# Mutating a minibinder against a Paenibacillus PAS domain protein

The target is a PAS domain S-box-containing protein from Paenibacillus, possibly just one domain of it.

Target sequence: MAVRRETIGQVGMNLVWKQEWRPQGENIRASRTNGLPDSRLAAYMDYHPDAIVLLNREGIMLRVNRTFETMFGYTRAEVENKLAYECPVIPPSELPGVAERHARALNGEVVAGVETVRIAKDGRRIDVVVTVRPLVRGDDGVDIWISEFRDVTWQRH

Starting binder, 79 residues: SEQMRRHREEARRIKRDPNVEILFADGLYYPETDTYYLIVFYRLYTDGGSRIEVAFFEIHSKEDFEEIVRIVLGDGDDD

A model of the two together, with the target as the first chain:
Amino acid sequence: MAVRRETIGQVGMNLVWKQEWRPQGENIRASRTNGLPDSRLAAYMDYHPDAIVLLNREGIMLRVNRTFETMFGYTRAEVENKLAYECPVIPPSELPGVAERHARALNGEVVAGVETVRIAKDGRRIDVVVTVRPLVRGDDGVDIWISEFRDVTWQRH
Amino acid sequence: SEQMRRHREEARRIKRDPNVEILFADGLYYPETDTYYLIVFYRLYTDGGSRIEVAFFEIHSKEDFEEIVRIVLGDGDDD
Repeated sequence: MAVRRETIGQVGMNLVWKQEWRPQGENIRASRTNGLPDSRLAAYMDYHPDAIVLLNREGIMLRVNRTFETMFGYTRAEVENKLAYECPVIPPSELPGVAERHARALNGEVVAGVETVRIAKDGRRIDVVVTVRPLVRGDDGVDIWISEFRDVTWQRH
Repeated sequence: SEQMRRHREEARRIKRDPNVEILFADGLYYPETDTYYLIVFYRLYTDGGSRIEVAFFEIHSKEDFEEIVRIVLGDGDDD
């Protein structure tokens, strides 16, 4: 049977308009970090050498790690609980690819080894390898995905 | 424009296809380039099941953006 969502009607009348980046944004409550103790998750994430983002089905950034902050120059407070598409690290030219990978992840695919580009707050172009995979499964399938970004700019092509 | 003609055709195809269920959509506006993006996630039902697909619309005026939103997400008939 088809899964029905009510968000289409509400989203259609209240689409998010990004005229400028706002750290607080709308007060969207992210889902809790179910399945992992918060202290262990924080330690794993903050000492990981790659930038890490935890995402829900709609693409809300539930959590980012310290490496994300240093790599891209945005603080946790500026980006958490916002749509990944609203994050300025994604240049508009990469939006179609990000959207396609989002759909593949929702279909259950592990998206691994994708070379793409991000833009840091200071304007630096960062060549990254992106991997997206399931992290937390609930009763109705995957609830949380983990996205990892490895900086490969130093490889010089 | 040709791009808008293609956008309207795709938007109507998605809206009118009985095998398509629209799931959610994101709208973005980039003031620096005066560019709007509409990203529509939908489920396509097939004989063997279903899969999630995405339609991506790059649009260069507010009026045109509102037109595509109306076609895909609204109830009104689009000329």

Every structure and binding effect described here is computed, not measured.

## Design 1: R to D at position 51

Binder R51, on strand 4, grazes target N107. Does D here at least match the starting design?

Prediction: No, it falls short. No reliable bound arrangement emerges. The charge reversal or aspartate's poor fit to strands may be responsible.

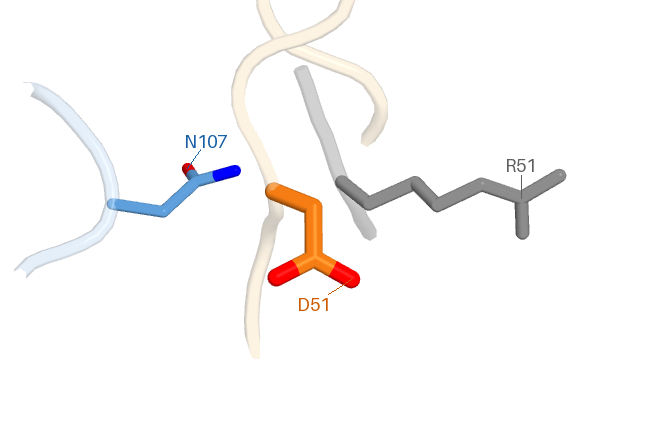
R to D at position 51 near target N107, with the old side chain gray, the new one orange and target residues blue. Dashes in these pictures mark polar contacts in a single prediction; only those that persist from model to model count as bonds in the text.

## Design 2: Y to L at position 36

Binder Y36, on strand 3, has no consistent target contact. Is L an upgrade?

Prediction: No, a downgrade. The binder's placement becomes uncertain. Contacts do not explain this, though the ring may support the binder's own fold.

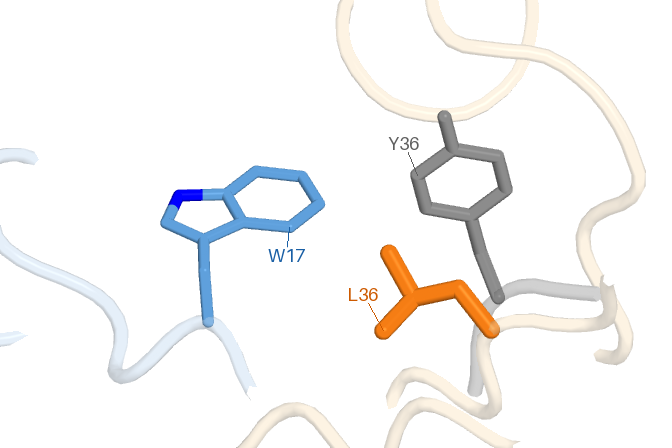
Y to L at position 36, with target W17.

## Design 3: F to I at position 41

Binder F41, on strand 3, rests against target Y85, A99, H102 and A103. Is I good or bad for binding?

Prediction: Bad. The complex cannot be modelled with confidence. Isoleucine is also hydrophobic, but probably cannot span this patch as a flat ring does.

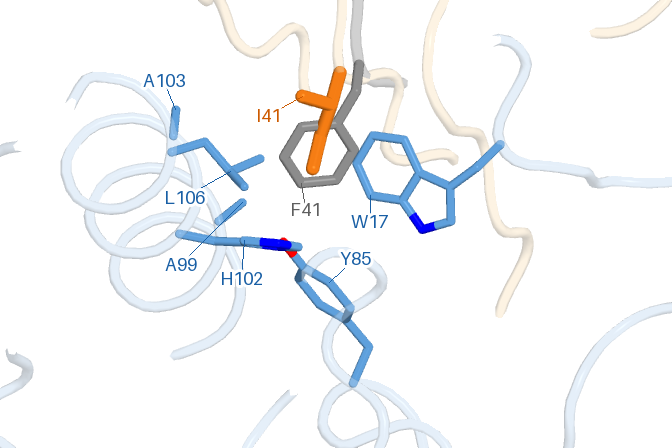
F to I at position 41, with target Y85, A99, H102 and A103.

## Design 4: I to L at position 52

Binder I52, on strand 4, lies against target L106 and makes a backbone hydrogen bond to N107. What would you expect from L?

Prediction: Weaker binding, likely. No dependable docking is found. Isoleucine branches next to the backbone, which suits strands and may hold this edge in place.

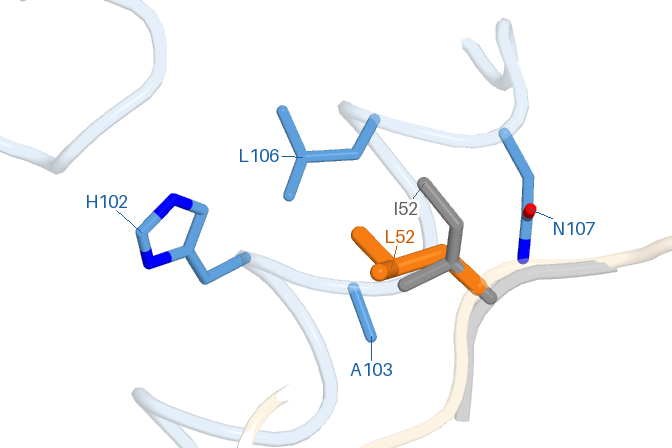
I to L at position 52, with target L106 and N107.

## Design 5: E to R at position 10, G to Y at position 27

Binder E10, in helix 1, has no lasting target contact, while G27, on strand 2, brushes target W17. How would you rate this pair?

Prediction: Highly beneficial, most likely. The binder repositions and its Y27 settles against target W17, while R10 makes no steady contact. Aromatic packing could help, but neither mutation is tested alone here. Both enter the working design, the best so far and the basis for comparison.

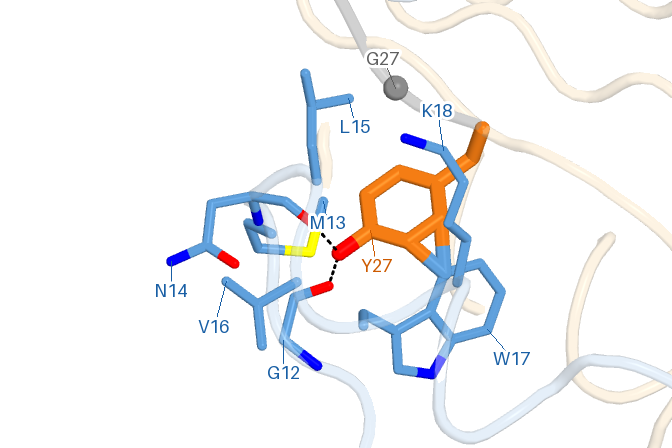
G to Y at position 27, with target residues G12 through K18.

## Design 6: A to Y at position 25, F to L at position 56

Binder A25, in a loop, makes no regular target contact. F56, on strand 4, covers target L95 and P96. What consequence do these mutations have?

Prediction: Binding becomes much weaker. The binder has no convincing placement. Crowding in the loop or loss of the ring over target P96 could each be the cause.

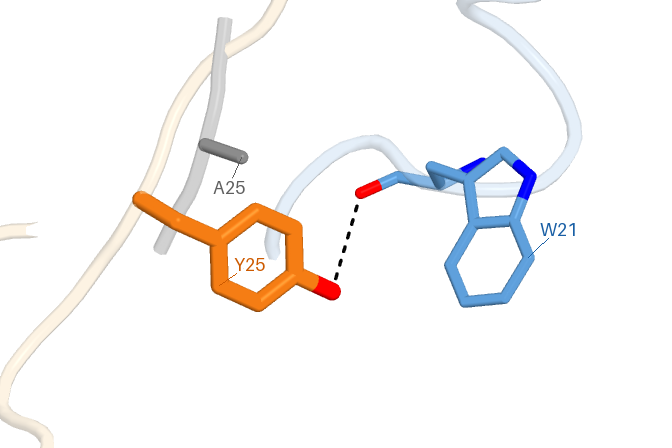
A to Y at position 25, with target W21.

## Design 7: D to E at position 26, L to K at position 28

Binder D26, in the same loop, touches target L83 and Y85. L28, on strand 2, meets target Y85, E86 and L95. Does the pair at least equal the working design?

Prediction: Yes, it roughly matches it. Binder E26 adds target K18, while K28 keeps only L95. As the binder adjusts, its Y30 hydrogen-bonds to the backbone of target I90 and touches P91, and its I39 reaches target L95. Gains may offset losses. Neither mutation is kept.

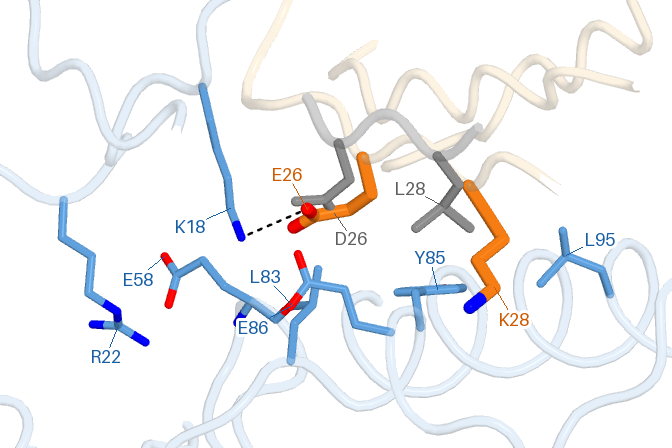
D to E at position 26 and L to K at position 28, with target K18, L83, Y85, E86 and L95.

## Design 8: V to A at position 72

Binder V72, in helix 2, has no stable contact with the target. Is A an upgrade?

Prediction: Yes, an upgrade. A72 also stays clear of the target. The binder moves, its Y27 leaving target W17 and its F41 leaving target A99. These losses do not explain the gain, which may come from alanine's preference for helices. The mutation joins the working design.

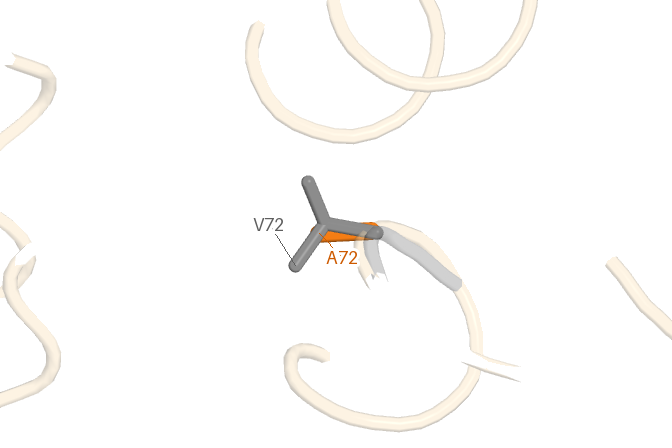
V to A at position 72, with no target residue near enough to show.

## Design 9: F to G at position 24, G to D at position 76

Binder F24, on strand 1, sits against target E58, H102 and L106. G76, in a loop, has no persistent target contact. Is this pair good or bad for binding?

Prediction: Very bad. No trustworthy complex forms. Removing a well-packed ring is the likelier cause, although D76 may contribute.

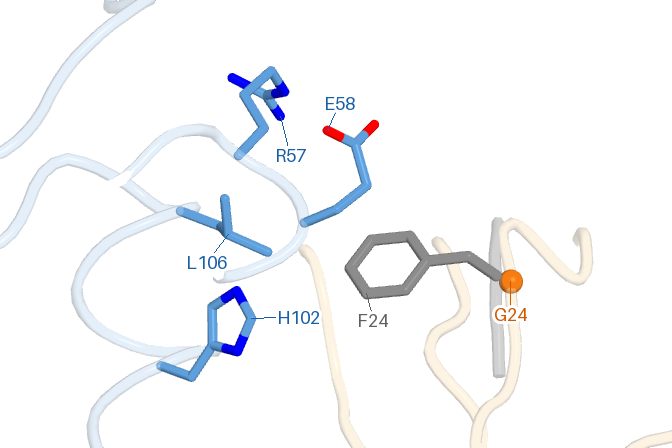
F to G at position 24, with target R57, E58, H102 and L106.

## Design 10: R to H at position 51

Binder R51 still only skims target N107. What would you expect from H?

Prediction: Probably weaker binding. H51 keeps that light touch, and the binder's Y27 reaches target I8 and V11 as the complex rearranges. Contacts leave the decline unexplained, but both histidine and aspartate lack arginine's length and dependable positive charge.

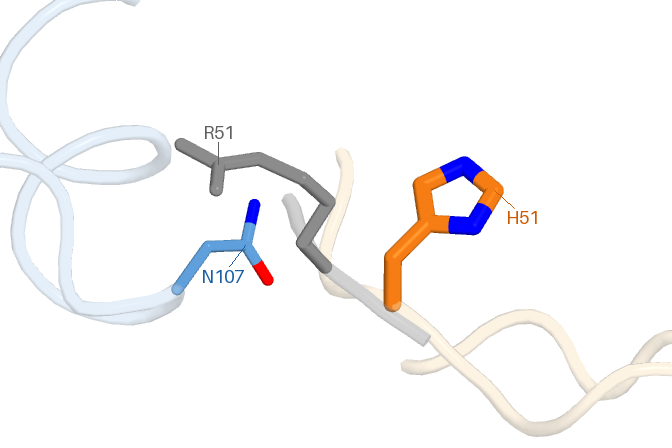
R to H at position 51, with target N107.

## Design 11: I to M at position 52

Binder I52 retains its contact with target L106 and its backbone hydrogen bond to N107. How would you rate M?

Prediction: Very harmful, most likely. The binder shifts, though M52 preserves both interactions and also leans on target N107. Like leucine, methionine lacks the branch beside the backbone, suggesting that shape matters more than added contact.

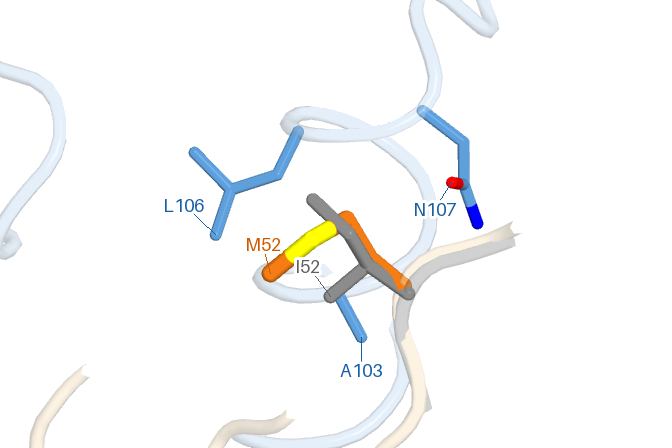
I to M at position 52, with target A103, L106 and N107.

## Design 12: E to L at position 66

Binder E66, in helix 2, does not consistently meet the target. What does L do to binding?

Prediction: Binding becomes much weaker. L66 grazes target M13, and the binder's Y27 and Y36 move against target I8. The added contacts do not account for the loss. Replacing a charge with a hydrophobic group may unsettle the binder.

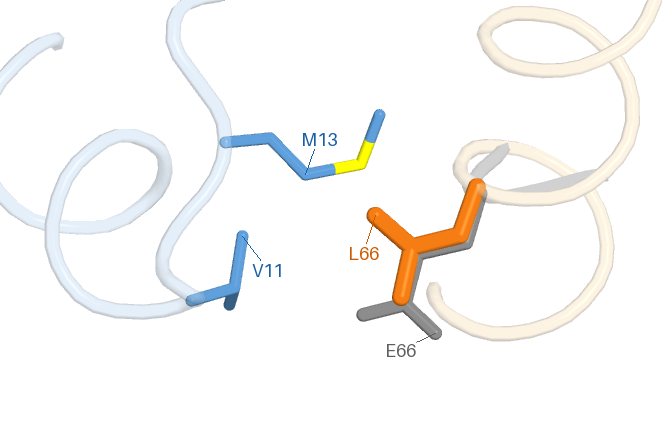
E to L at position 66, with target V11 and M13.

## Design 13: F to I at position 41

In the working design, binder F41 now lies against target H102, A103 and L106. Does I hold its own in this setting?

Prediction: No, it falls far short. I41 only brushes target R57, H102 and L106. The displaced binder brings its F56 onto target A99, but its F24 loses target H102 and L106, and its L28 loses target L95. The ring at position 41 seems to help seat its neighbours.

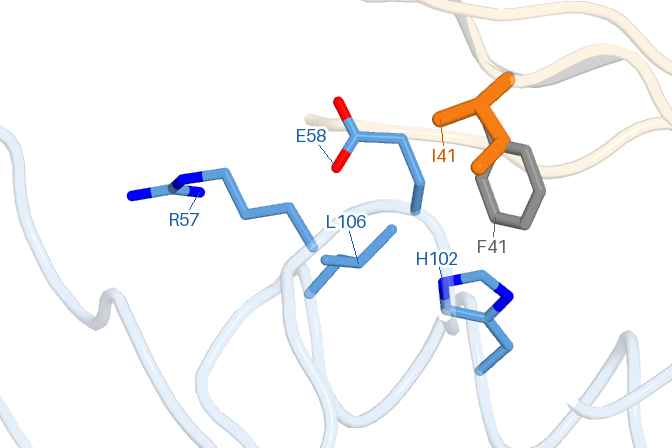
F to I at position 41, with target R57, E58, H102 and L106.

## Design 14: R to F at position 51

Binder R51 sits at the fringe of target N107. Is F an upgrade?

Prediction: No, a large downgrade. The binder finds no reliable position. Acidic, polar and hydrophobic replacements all do worse, so arginine's charge or reach may matter in ways its target contact does not reveal.

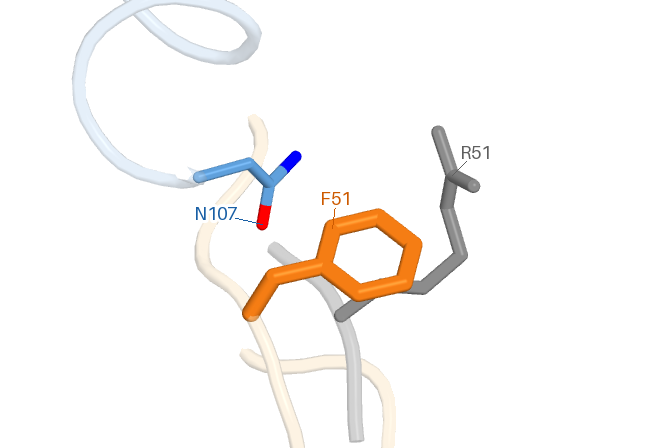
R to F at position 51, with target N107.

## Design 15: V to A at position 20

Binder V20, on strand 1, makes no sustained target contact. Is A good or bad for binding?

Prediction: Bad. A20 makes none either, yet the binder moves. The effect is presumably indirect, since valine suits a strand better than alanine does.

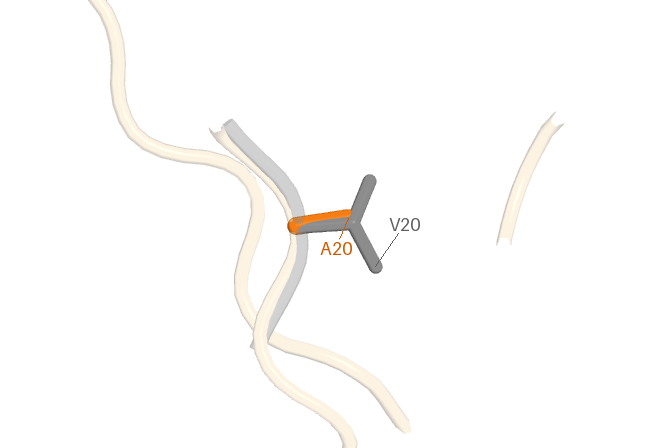
V to A at position 20, with no target residue close enough to draw.

## Design 16: F to A at position 41

Binder F41 covers target H102, A103 and L106. What would you expect from A?

Prediction: Much weaker binding, likely. A41 has no steady target contact, and the binder docks in a different way. Together with the isoleucine results, this suggests the patch needs a large, flat side chain.

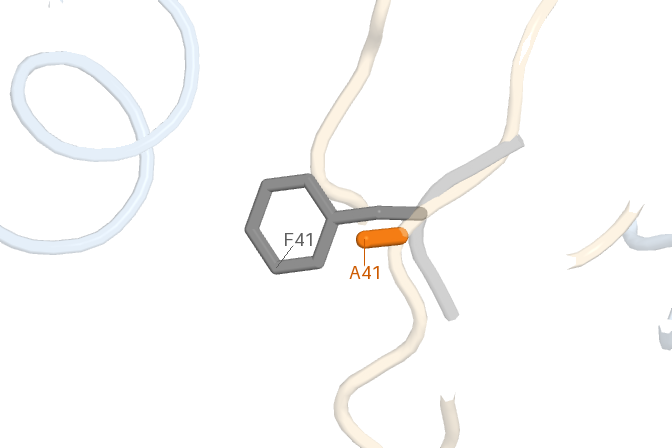
F to A at position 41, with no target residue in drawing range.

## Design 17: D to P at position 26

The binder's loop residue D26 now touches only target L83. How would you rate P?

Prediction: Beneficial, most likely. P26 lies against target Y85 instead. The binder resettles, with its F24 reaching target R57, its Y27 target E6 and its F41 target Y85, while its Y30 leaves target L95. Proline may stiffen the loop while offering a nonpolar face to the tyrosine ring. The working design takes this mutation.

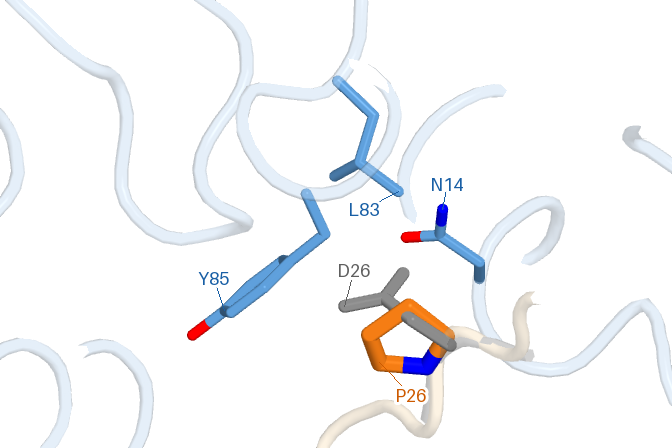
D to P at position 26, with target N14, L83 and Y85.

## Design 18: Y to G at position 27

Binder Y27 contacts target E6 and I8 and hydrogen-bonds to the E6 backbone. What consequence does restoring G have?

Prediction: Essentially none; binding is about unchanged. G27 skims target N14, L15 and V16. In the adjusted complex, binder P26 gains target L83 and binder F65 gains target V16. Binder F24 loses target R57, binder Y30 loses target M1, and binder R43 moves away from the like-charged target R57.

These trades may balance. The tyrosine appears dispensable here, which cautions against crediting it for design 5. The working design keeps Y27.

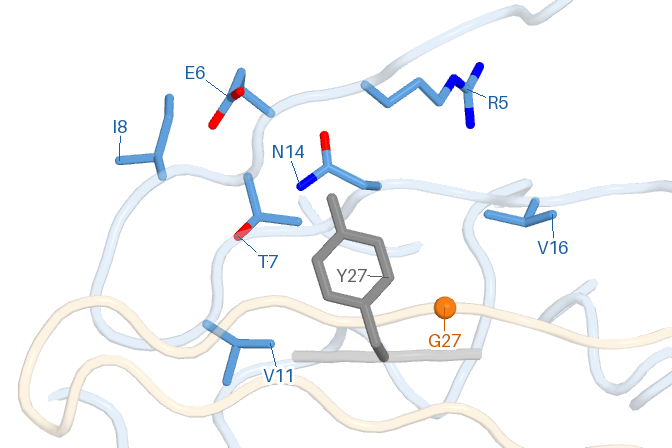
Y to G at position 27, with target E6, I8, N14 and V16.

## Design 19: E to Y at position 32

Binder E32, in a loop, hydrogen-bonds to the backbone of target A2. Is the Y variant at least as good as the working design?

Prediction: Yes, it about matches it. Y32 has no steady target contact, and as the binder shifts, its Y27 and Y30 lose packing against target E6 and M1 respectively. Contacts with this end of the target seem to contribute little. E32 stays.

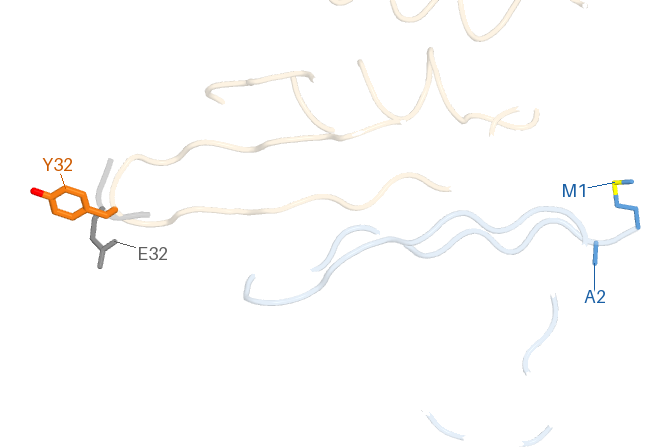
E to Y at position 32, with target M1 and A2.

## The final design

Design 17 is the best overall and is predicted to bind far better than the start, with a confidently modelled interface. It carries E to R at position 10, D to P at position 26, G to Y at position 27 and V to A at position 72.

Final binder: SEQMRRHRERARRIKRDPNVEILFAPYLYYPETDTYYLIVFYRLYTDGGSRIEVAFFEIHSKEDFEEIVRIALGDGDDD

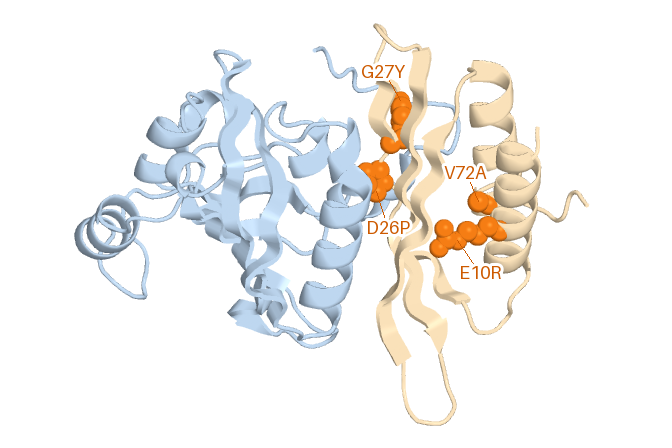
The whole final complex, with the target pale blue, the binder pale orange and the mutated side chains as orange spheres.

## What this target wants

The predictions favor a hydrophobic sheet laid across target Y85 and the helical surface from P92 to N107. The clearest preferences are the binder's aromatic F41, against target Y85, A99, H102 and A103, and its branched I52, beside target L106 and N107. Binder F24 and F56 also look worth keeping as rings, though each is mutated only as part of a pair. Binder Y37, I39 and V54 extend the packing but are untested.

Around that core, the predictions favor proline at binder position 26, facing target Y85, arginine at 51 and alanine at 72. Positions 27 and 32, which meet the start of the target chain, are more tolerant.

The models argue against shrinking binder F41, exchanging I52 for leucine or methionine, or treating residues with little target contact as free to change. Replacing binder V20, Y36, R51 or E66 weakens predicted binding in every case tried, sometimes even as new contacts appear.